# Designing a Minibinder for a Kelch-Motif Protein

A tryptophan on one of the target's strands is the landmark of this binding site. The target is the Rab9 effector protein with kelch motifs from *Eleutherodactylus coqui*, possibly just one domain of it.

Target sequence: MTWEQLRTKGEPPPPCAAHSLVCWKNFIYIFGGMTETGPISTMYRFDTEEHLWAQMKFESPSPPSRLDHSMCLVPWKIRADASAEDHKSVPICLIFGGMDTAGELFNDCYVTALQE

Starting 71-residue minibinder: LEPQVIRIYDGETLVDRAVADTDDRAFEALNEMLDRFVRSGRNVFPRVKVTDLRGRPPRGRPSAIELLLRN

Folding the sequences together gives this model.
Amino acid sequence: MTWEQLRTKGEPPPPCAAHSLVCWKNFIYIFGGMTETGPISTMYRFDTEEHLWAQMKFESPSPPSRLDHSMCLVPWKIRADASAEDHKSVPICLIFGGMDTAGELFNDCYVTALQE
Amino acid sequence: LEPQVIRIYDGETLVDRAVADTDDRAFEALNEMLDRFVRSGRNVFPRVKVTDLRGRPPRGRPSAIELLLRN
Repeated sequence: MTWEQLRTKGEPPPPCAAHSLVCWKNFIYIFGGMTETGPISTMYRFDTEEHLWAQMKFESPSPPSRLDHSMCLVPWKIRADASAEDHKSVPICLIFGGMDTAGELFNDCYVTALQE
Repeated sequence: LEPQVIRIYDGETLVDRAVADTDDRAFEALNEMLDRFVRSGRNVFPRVKVTDLRGRPPRGRPSAIELLLRN
């Protein structure tokens, strides 16, 4: 087994620990974690085919920075009338749990649909 | 059985709410609420909070979020 440093484009996340990640298609999504300057509250996407980092932007506030949180994907079907022909699968990303830097536990869940 | 209250926020603004008297109805309500967000096509990150009527996490049974995670 050999390792090779990948050349990447875009704005990569800062070095961090205790982040969470999920994978969907050719994308890796990373949220949160602790950096040298403190916890972060950003989601980054890495396109493994283009070797491109992007910081995800949302029309609404992102989850507050957190540590030791969970992140997962749930398959989601878009239905118009509960017919199988109308189902469209779009993954839902959930971010939940974890704590702030004061050690206070979060009791909420942030949810977003991943789009290409 | 104690109802589950599902609230969805855009930042600090409450934008949707449902009250369900069974776990199955709570799960279905959450699915319908999320389906509306997905169908909107907006790139948003709503915050979901599931509580009992007193505003506390449901106890002794799975919340609608926990049921979603199990699927």

All structures and binding effects here are computed, not measured in a laboratory.

Initially, the binder's first helix lies against that tryptophan, target Trp76. The following loop runs along target residues 57 to 60, the third strand pairs with target Cys109 and Val111, and the second helix meets nearby hydrophobic residues.

Each step mutates the template, meaning the best design so far. Residues belong to the binder unless marked as the target's.

## The third strand and its neighbors

Would Arg42 to His with Val48 to Met be a setback for this binder?

Result: No, predicted binding more or less stands still, so neither is kept. His42 gives up a salt bridge to target Glu59, while Met48 keeps its backbone hydrogen bond and adds packing against target Cys109 and Val111. The effects may cancel.

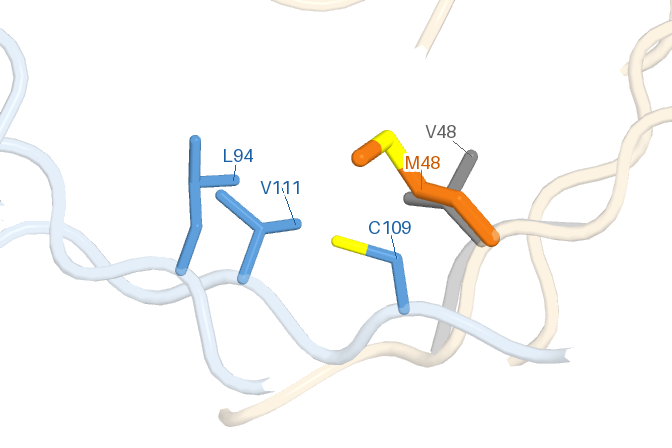
Val48 to Met beside target Leu94, Cys109 and Val111, with the old side chain gray, the new orange and the target blue. Here and below, any dashes link polar atoms that lie close in one sampled model; the description keeps to bonds found in a majority of the models.

Can you tell whether Asn31 to Arg with Arg47 to Gln improves or worsens binding?

Result: It improves predicted binding, and both mutations enter the template. Position 31 still rests on target Trp76, while Gln47 keeps target Tyr110 but leaves target Asp108. A new hydrogen bond from Asp35 to target Trp76 may help, but neither mutation can be credited alone.

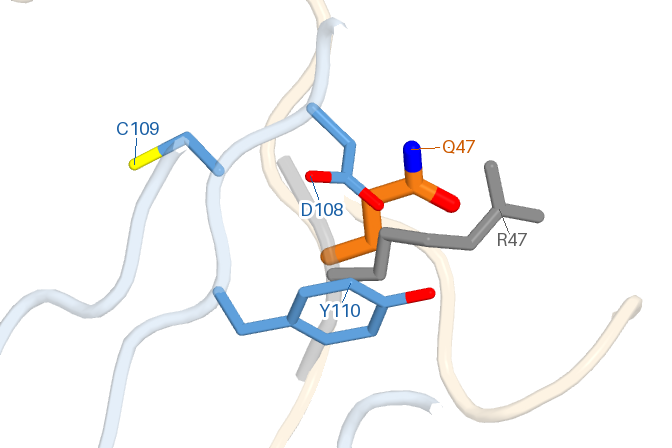
Arg47 to Gln beside target Asp108, Cys109 and Tyr110.

Does combining Asn43 to Glu, Phe45 to Val and Gln47 to Ile represent an improvement?

Result: No, a large predicted regression, with no reliable placement of the binder. In the template, Asn43 hydrogen-bonds to the target backbone and Phe45 nestles among target Phe58, Pro63, Ile95 and Tyr110. Valine may underfill that pocket, though the other mutations could contribute.

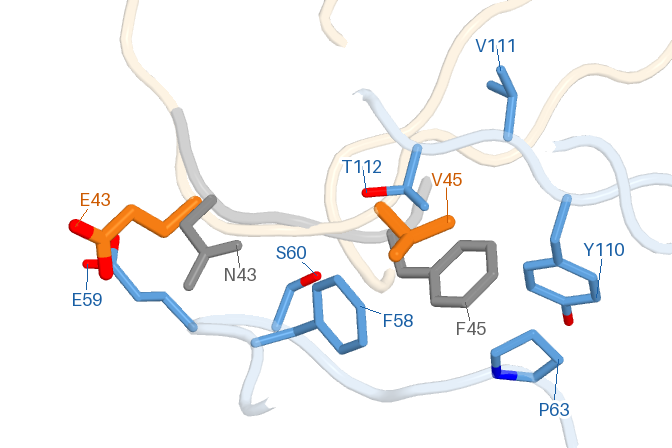
Phe45 to Val and Asn43 to Glu, overlaid on the template's pose near target Phe58, Glu59 and Tyr110.

True or false: Gly11 to Phe with Phe45 to Ser would cost some binding.

Result: True, much predicted binding is lost, and the binder's position is again uncertain. Gly11, in a loop, only grazes target Pro61 in the template. Removing the Phe45 ring is the likelier cause, but bulk at position 11 could also hurt.

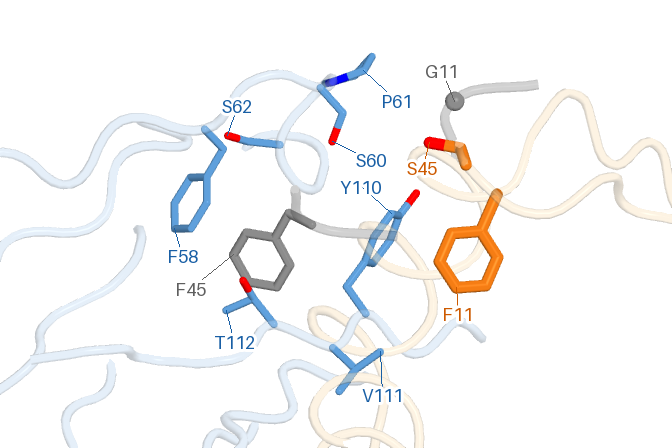
Phe45 to Ser and Gly11 to Phe, overlaid on the template's pose near target Phe58, Pro61 and Tyr110.

## Around the second helix

Would Pro46 to Val with Ile65 to Leu move this binder backward?

Result: No, predicted binding moves forward, and both join the template. Val46 retains the backbone hydrogen bond to target Val111, and valine generally suits a strand better than proline. Position 65 shifts from target Cys109 to target Phe96, plausibly a better hydrophobic partner.

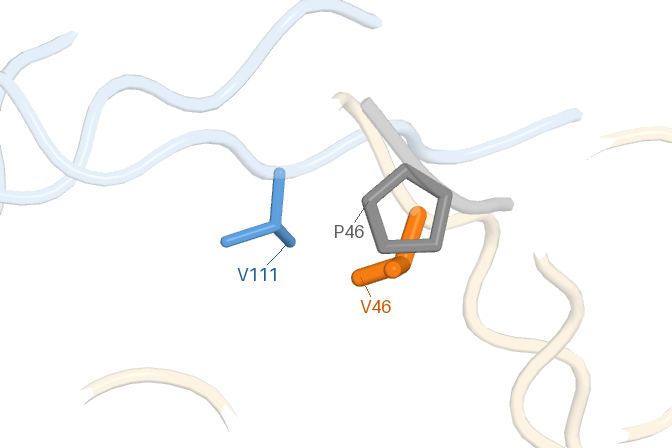
Pro46 to Val beside target Val111.

Do Asp10 to Glu, Leu34 to Met and Leu69 to Gln together improve or worsen binding?

Result: They improve it in the model, and all are carried forward. Position 10, on the first strand, loses its hydrogen bond to target Ser60. Position 34 stays on target Trp76, and position 69 still only brushes the target. These contacts do not explain the gain, though new packing by Val38 and Val46 might.

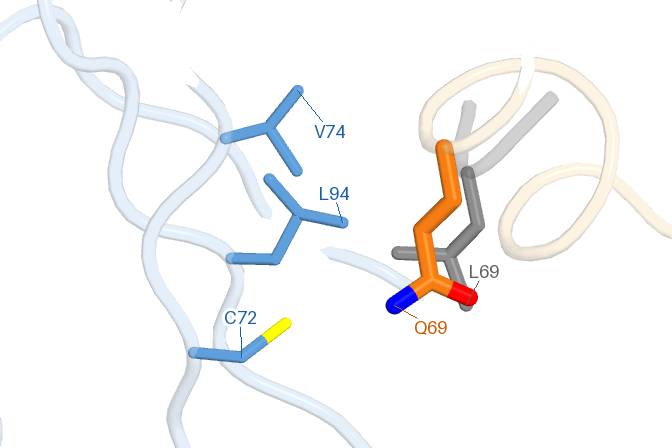
Leu69 to Gln near target Cys72, Val74 and Leu94.

Is the variant with Asn43 to His and Leu68 to Phe an improvement?

Result: No, a predicted regression. Phe68 adds target Ile92 to its contacts, but His43 loses both the hydrogen bond to target Lys57's backbone and the packing against target Phe58. The loop's losses may outweigh the helix's gain.

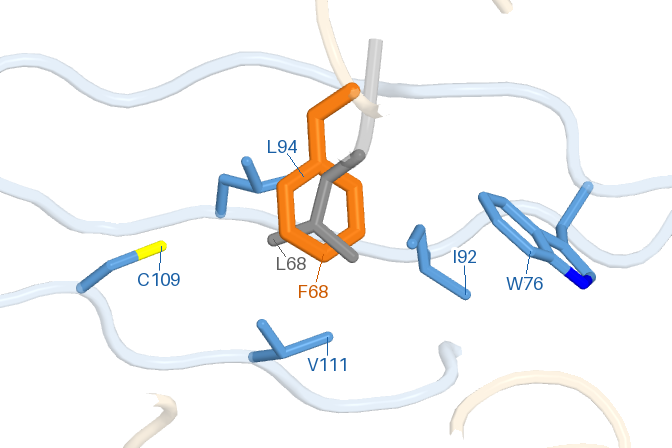
Leu68 to Phe beside target Trp76, Ile92 and Leu94.

## The first helix and the following loop

True or false: Glu10 to Gln with Val44 to Ile would weaken binding.

Result: False; predicted binding is retained, and the template stays. Gln10 settles against target Ser60. Ile44 touches target Glu59 and Ser60 just as valine does, so its extra carbon seems to add little.

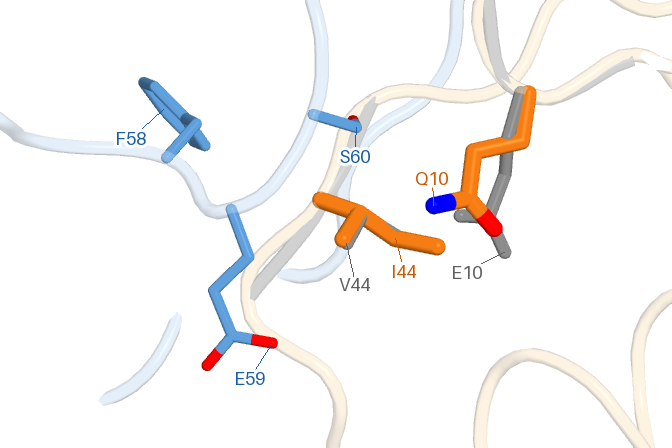
Val44 to Ile and Glu10 to Gln near target Phe58, Glu59 and Ser60.

Would Asp35 to Glu with Val46 to Ile set the binder back?

Result: No, the prediction is closer to standing still, and neither is adopted. Glu35 trades a hydrogen bond to target Trp76 for packing against target Ile78. Ile46, beta-branched like valine, preserves the pairing with target Val111.

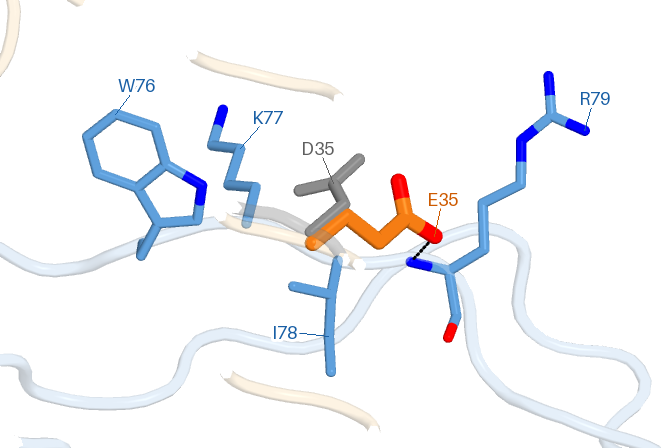
Asp35 to Glu near target Trp76 and Ile78.

Can you tell whether Val15 to Ile with Val44 to Thr helps or harms binding?

Result: Neither; it looks neutral in the model, leaving the template unchanged. Position 15, on the second strand, makes no lasting target contact. Thr44 keeps valine's contacts, including a backbone hydrogen bond to target Thr112, which may explain the tolerance.

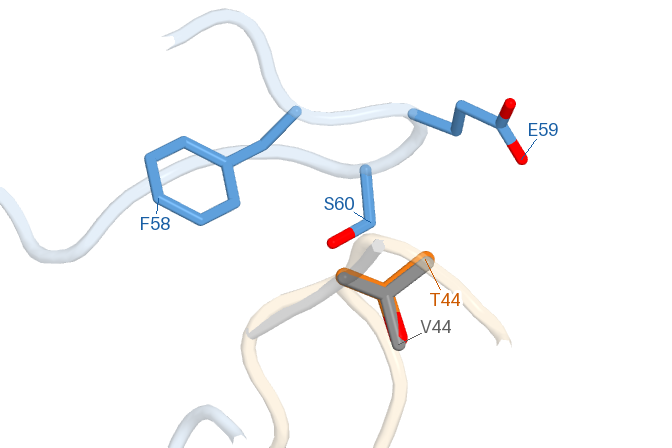
Val44 to Thr beside target Phe58, Glu59 and Ser60.

Do Asp35 to Gln, Arg39 to Gln and Asn71 to Ile amount to an improvement?

Result: No, computed binding regresses. Gln35 still hydrogen-bonds to target Trp76, and terminal residue 71 still lies against that ring. Gln39 lacks arginine's hydrogen bond to the backbone of target Arg79, one possible cause.

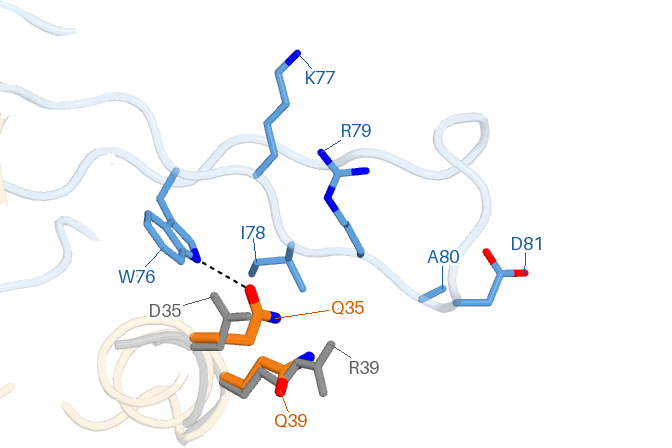
Asp35 to Gln and Arg39 to Gln near target Trp76, Ile78 and Arg79.

True or false: Arg39 to Tyr with Leu65 to Gln would sacrifice some binding.

Result: False; modelled binding holds level, and the template stays. Gln65 keeps contact with target Phe96. Tyr39 only skims target Ile78 and also lacks the bond to target Arg79, suggesting that this bond alone does not explain the previous step.

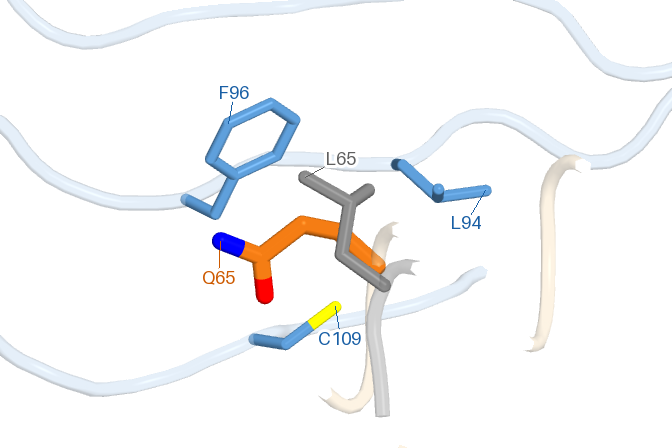
Leu65 to Gln beside target Leu94, Phe96 and Cys109.

## The pocket at target Phe58 and the patch at target Trp76

Would Met34 to Gln, Phe45 to Tyr and Ala64 to Thr be a move backward?

Result: Yes, predicted binding worsens. Gln34 stays on target Trp76, and Thr64 rests more fully on target Cys109. Tyr45 remains in the pocket but loses target Val111. Added polarity at position 34 or 45 may suit these hydrophobic surfaces poorly.

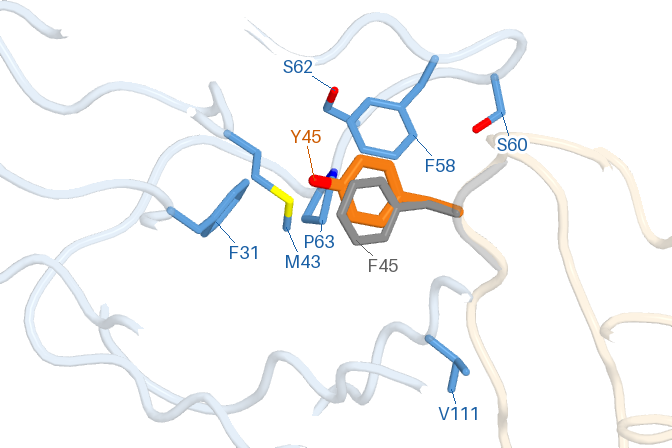
Phe45 to Tyr among target Phe58, Pro63 and Val111.

Does Phe45 to Glu with Val48 to Leu improve or worsen binding?

Result: It worsens predicted binding. Leu48 preserves the strand pairing. Glu45 gains a hydrogen bond to target Ser62 but loses target Ile95, Tyr110 and Val111, and a charge is probably costly in so nonpolar a pocket.

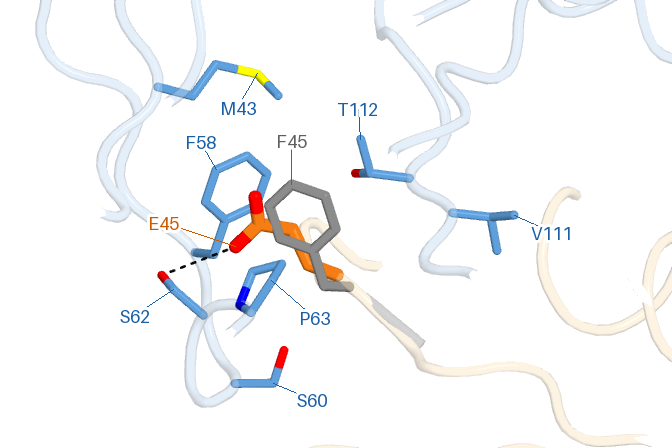
Phe45 to Glu among target Phe58, Ser62 and Pro63.

Does Phe45 to Met with Gln47 to Tyr make a better binder?

Result: No, a large regression is predicted. Met45 reaches target Phe31 but loses target Ser62 and Val111, while Tyr47 adds target Asp108. A flexible chain may be a poor substitute for a flat ring, though the contacts leave the size of the drop unexplained.

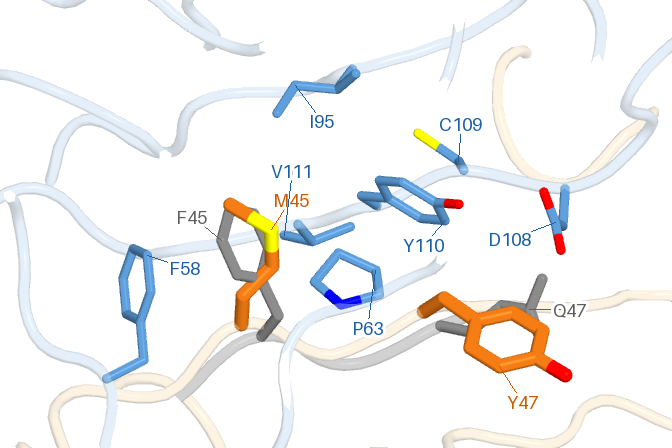
Phe45 to Met and Gln47 to Tyr near target Phe58, Asp108 and Tyr110.

True or false: Met34 to Leu with Phe37 to Trp would cost some binding.

Result: True, binding is lost in the model. On the first helix, Leu34 keeps target Trp76, and Trp37 touches target Val111 as well as target Thr112. However, Val38 loses target Trp76 and Val46 its packing against target Val111. Both contacts accompany Met34's earlier arrival, so the reversal could be responsible, as could the larger ring.

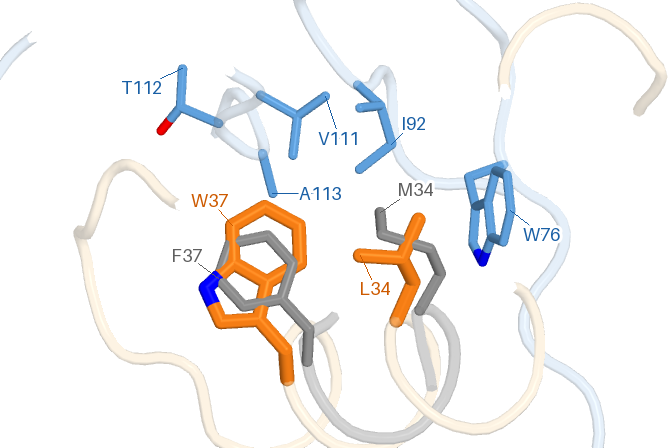
Phe37 to Trp and Met34 to Leu near target Trp76, Val111 and Thr112.

Would Val15 to Ile, Phe45 to Trp and Gln47 to Val be a setback?

Result: Yes, computed binding worsens. Ile15 has no stable target contact, Val47 adds target Asp108, and Trp45 keeps phenylalanine's partners while adding target Phe31 and Met43. These contacts do not explain the decline; the bigger ring may crowd the pocket.

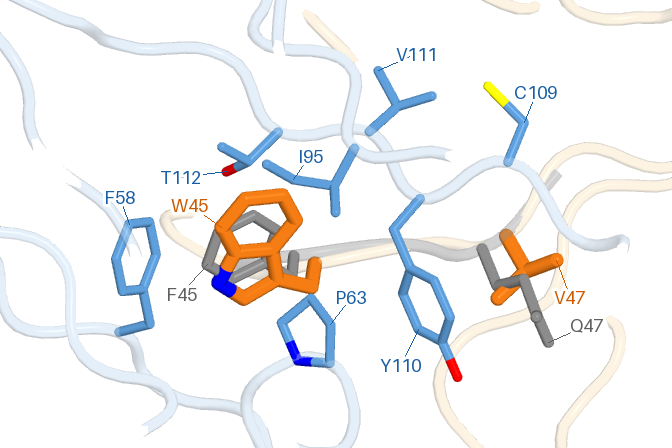
Phe45 to Trp and Gln47 to Val near target Phe58, Ile95 and Tyr110.

Can you tell whether Arg31 to Ile with Asn71 to Tyr strengthens or weakens binding?

Result: It weakens predicted binding. Both positions stay on target Trp76. Ile31 removes a like-charge encounter with target Arg79 but forfeits packing there and a hydrogen bond to target Lys57's counterpart on this side of the site, the backbone of target Lys77. Tyr71 bonds to that backbone instead, apparently without compensating.

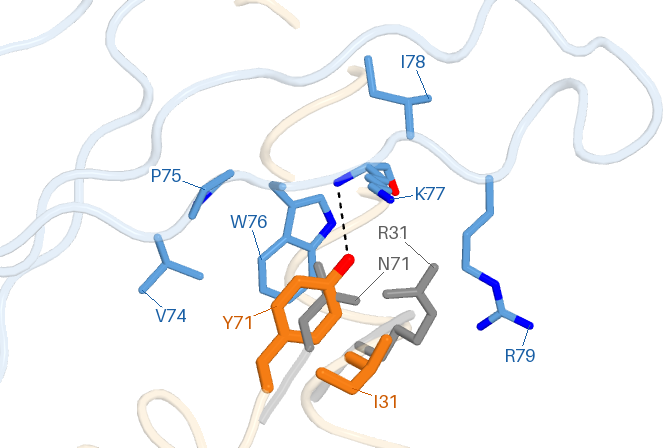
Asn71 to Tyr and Arg31 to Ile near target Trp76, Lys77 and Arg79.

## The whole interface

The best design is the template from the sixth step, carrying Asp10 to Glu, Asn31 to Arg, Leu34 to Met, Pro46 to Val, Arg47 to Gln, Ile65 to Leu and Leu69 to Gln. Its interface is confidently modelled, and it is predicted to bind far better than the starting design.

Final sequence: LEPQVIRIYEGETLVDRAVADTDDRAFEALREMMDRFVRSGRNVFVQVKVTDLRGRPPRGRPSALELLQRN

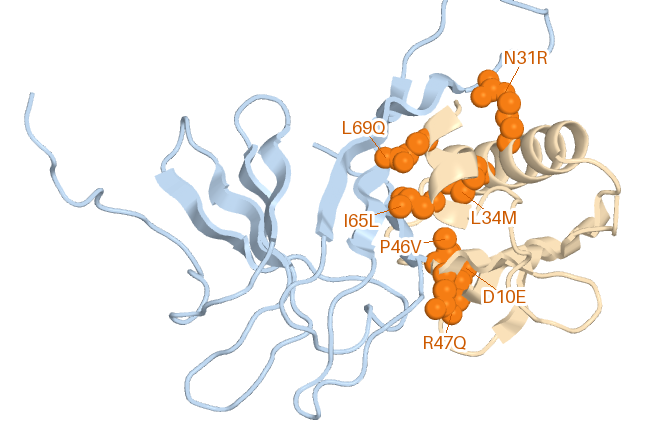
The final complex, with the target pale blue, the binder pale orange and mutated side chains as orange spheres.

The predictions favor phenylalanine at binder position 45, in the pocket lined by target Phe58, Pro63, Ile95 and Tyr110. Every replacement tried fares worse, although each comes with other mutations. Beside it, they favor Asn43 hydrogen-bonding to the target backbone, and aliphatic residues at positions 46 and 48, whose backbones pair with the target strand.

Around target Trp76, the favored arrangement combines hydrophobic Met34, Val38 and Leu68 with hydrogen bonds from Arg31 and Asp35. Positions 15, 35, 44 and 46 appear to tolerate similar side chains.

The predictions argue against shrinking, enlarging or adding polarity to Phe45. More tentatively, they disfavor bulkier aromatics at positions 37, 68 and 71, where added contacts accompany weaker modelled binding.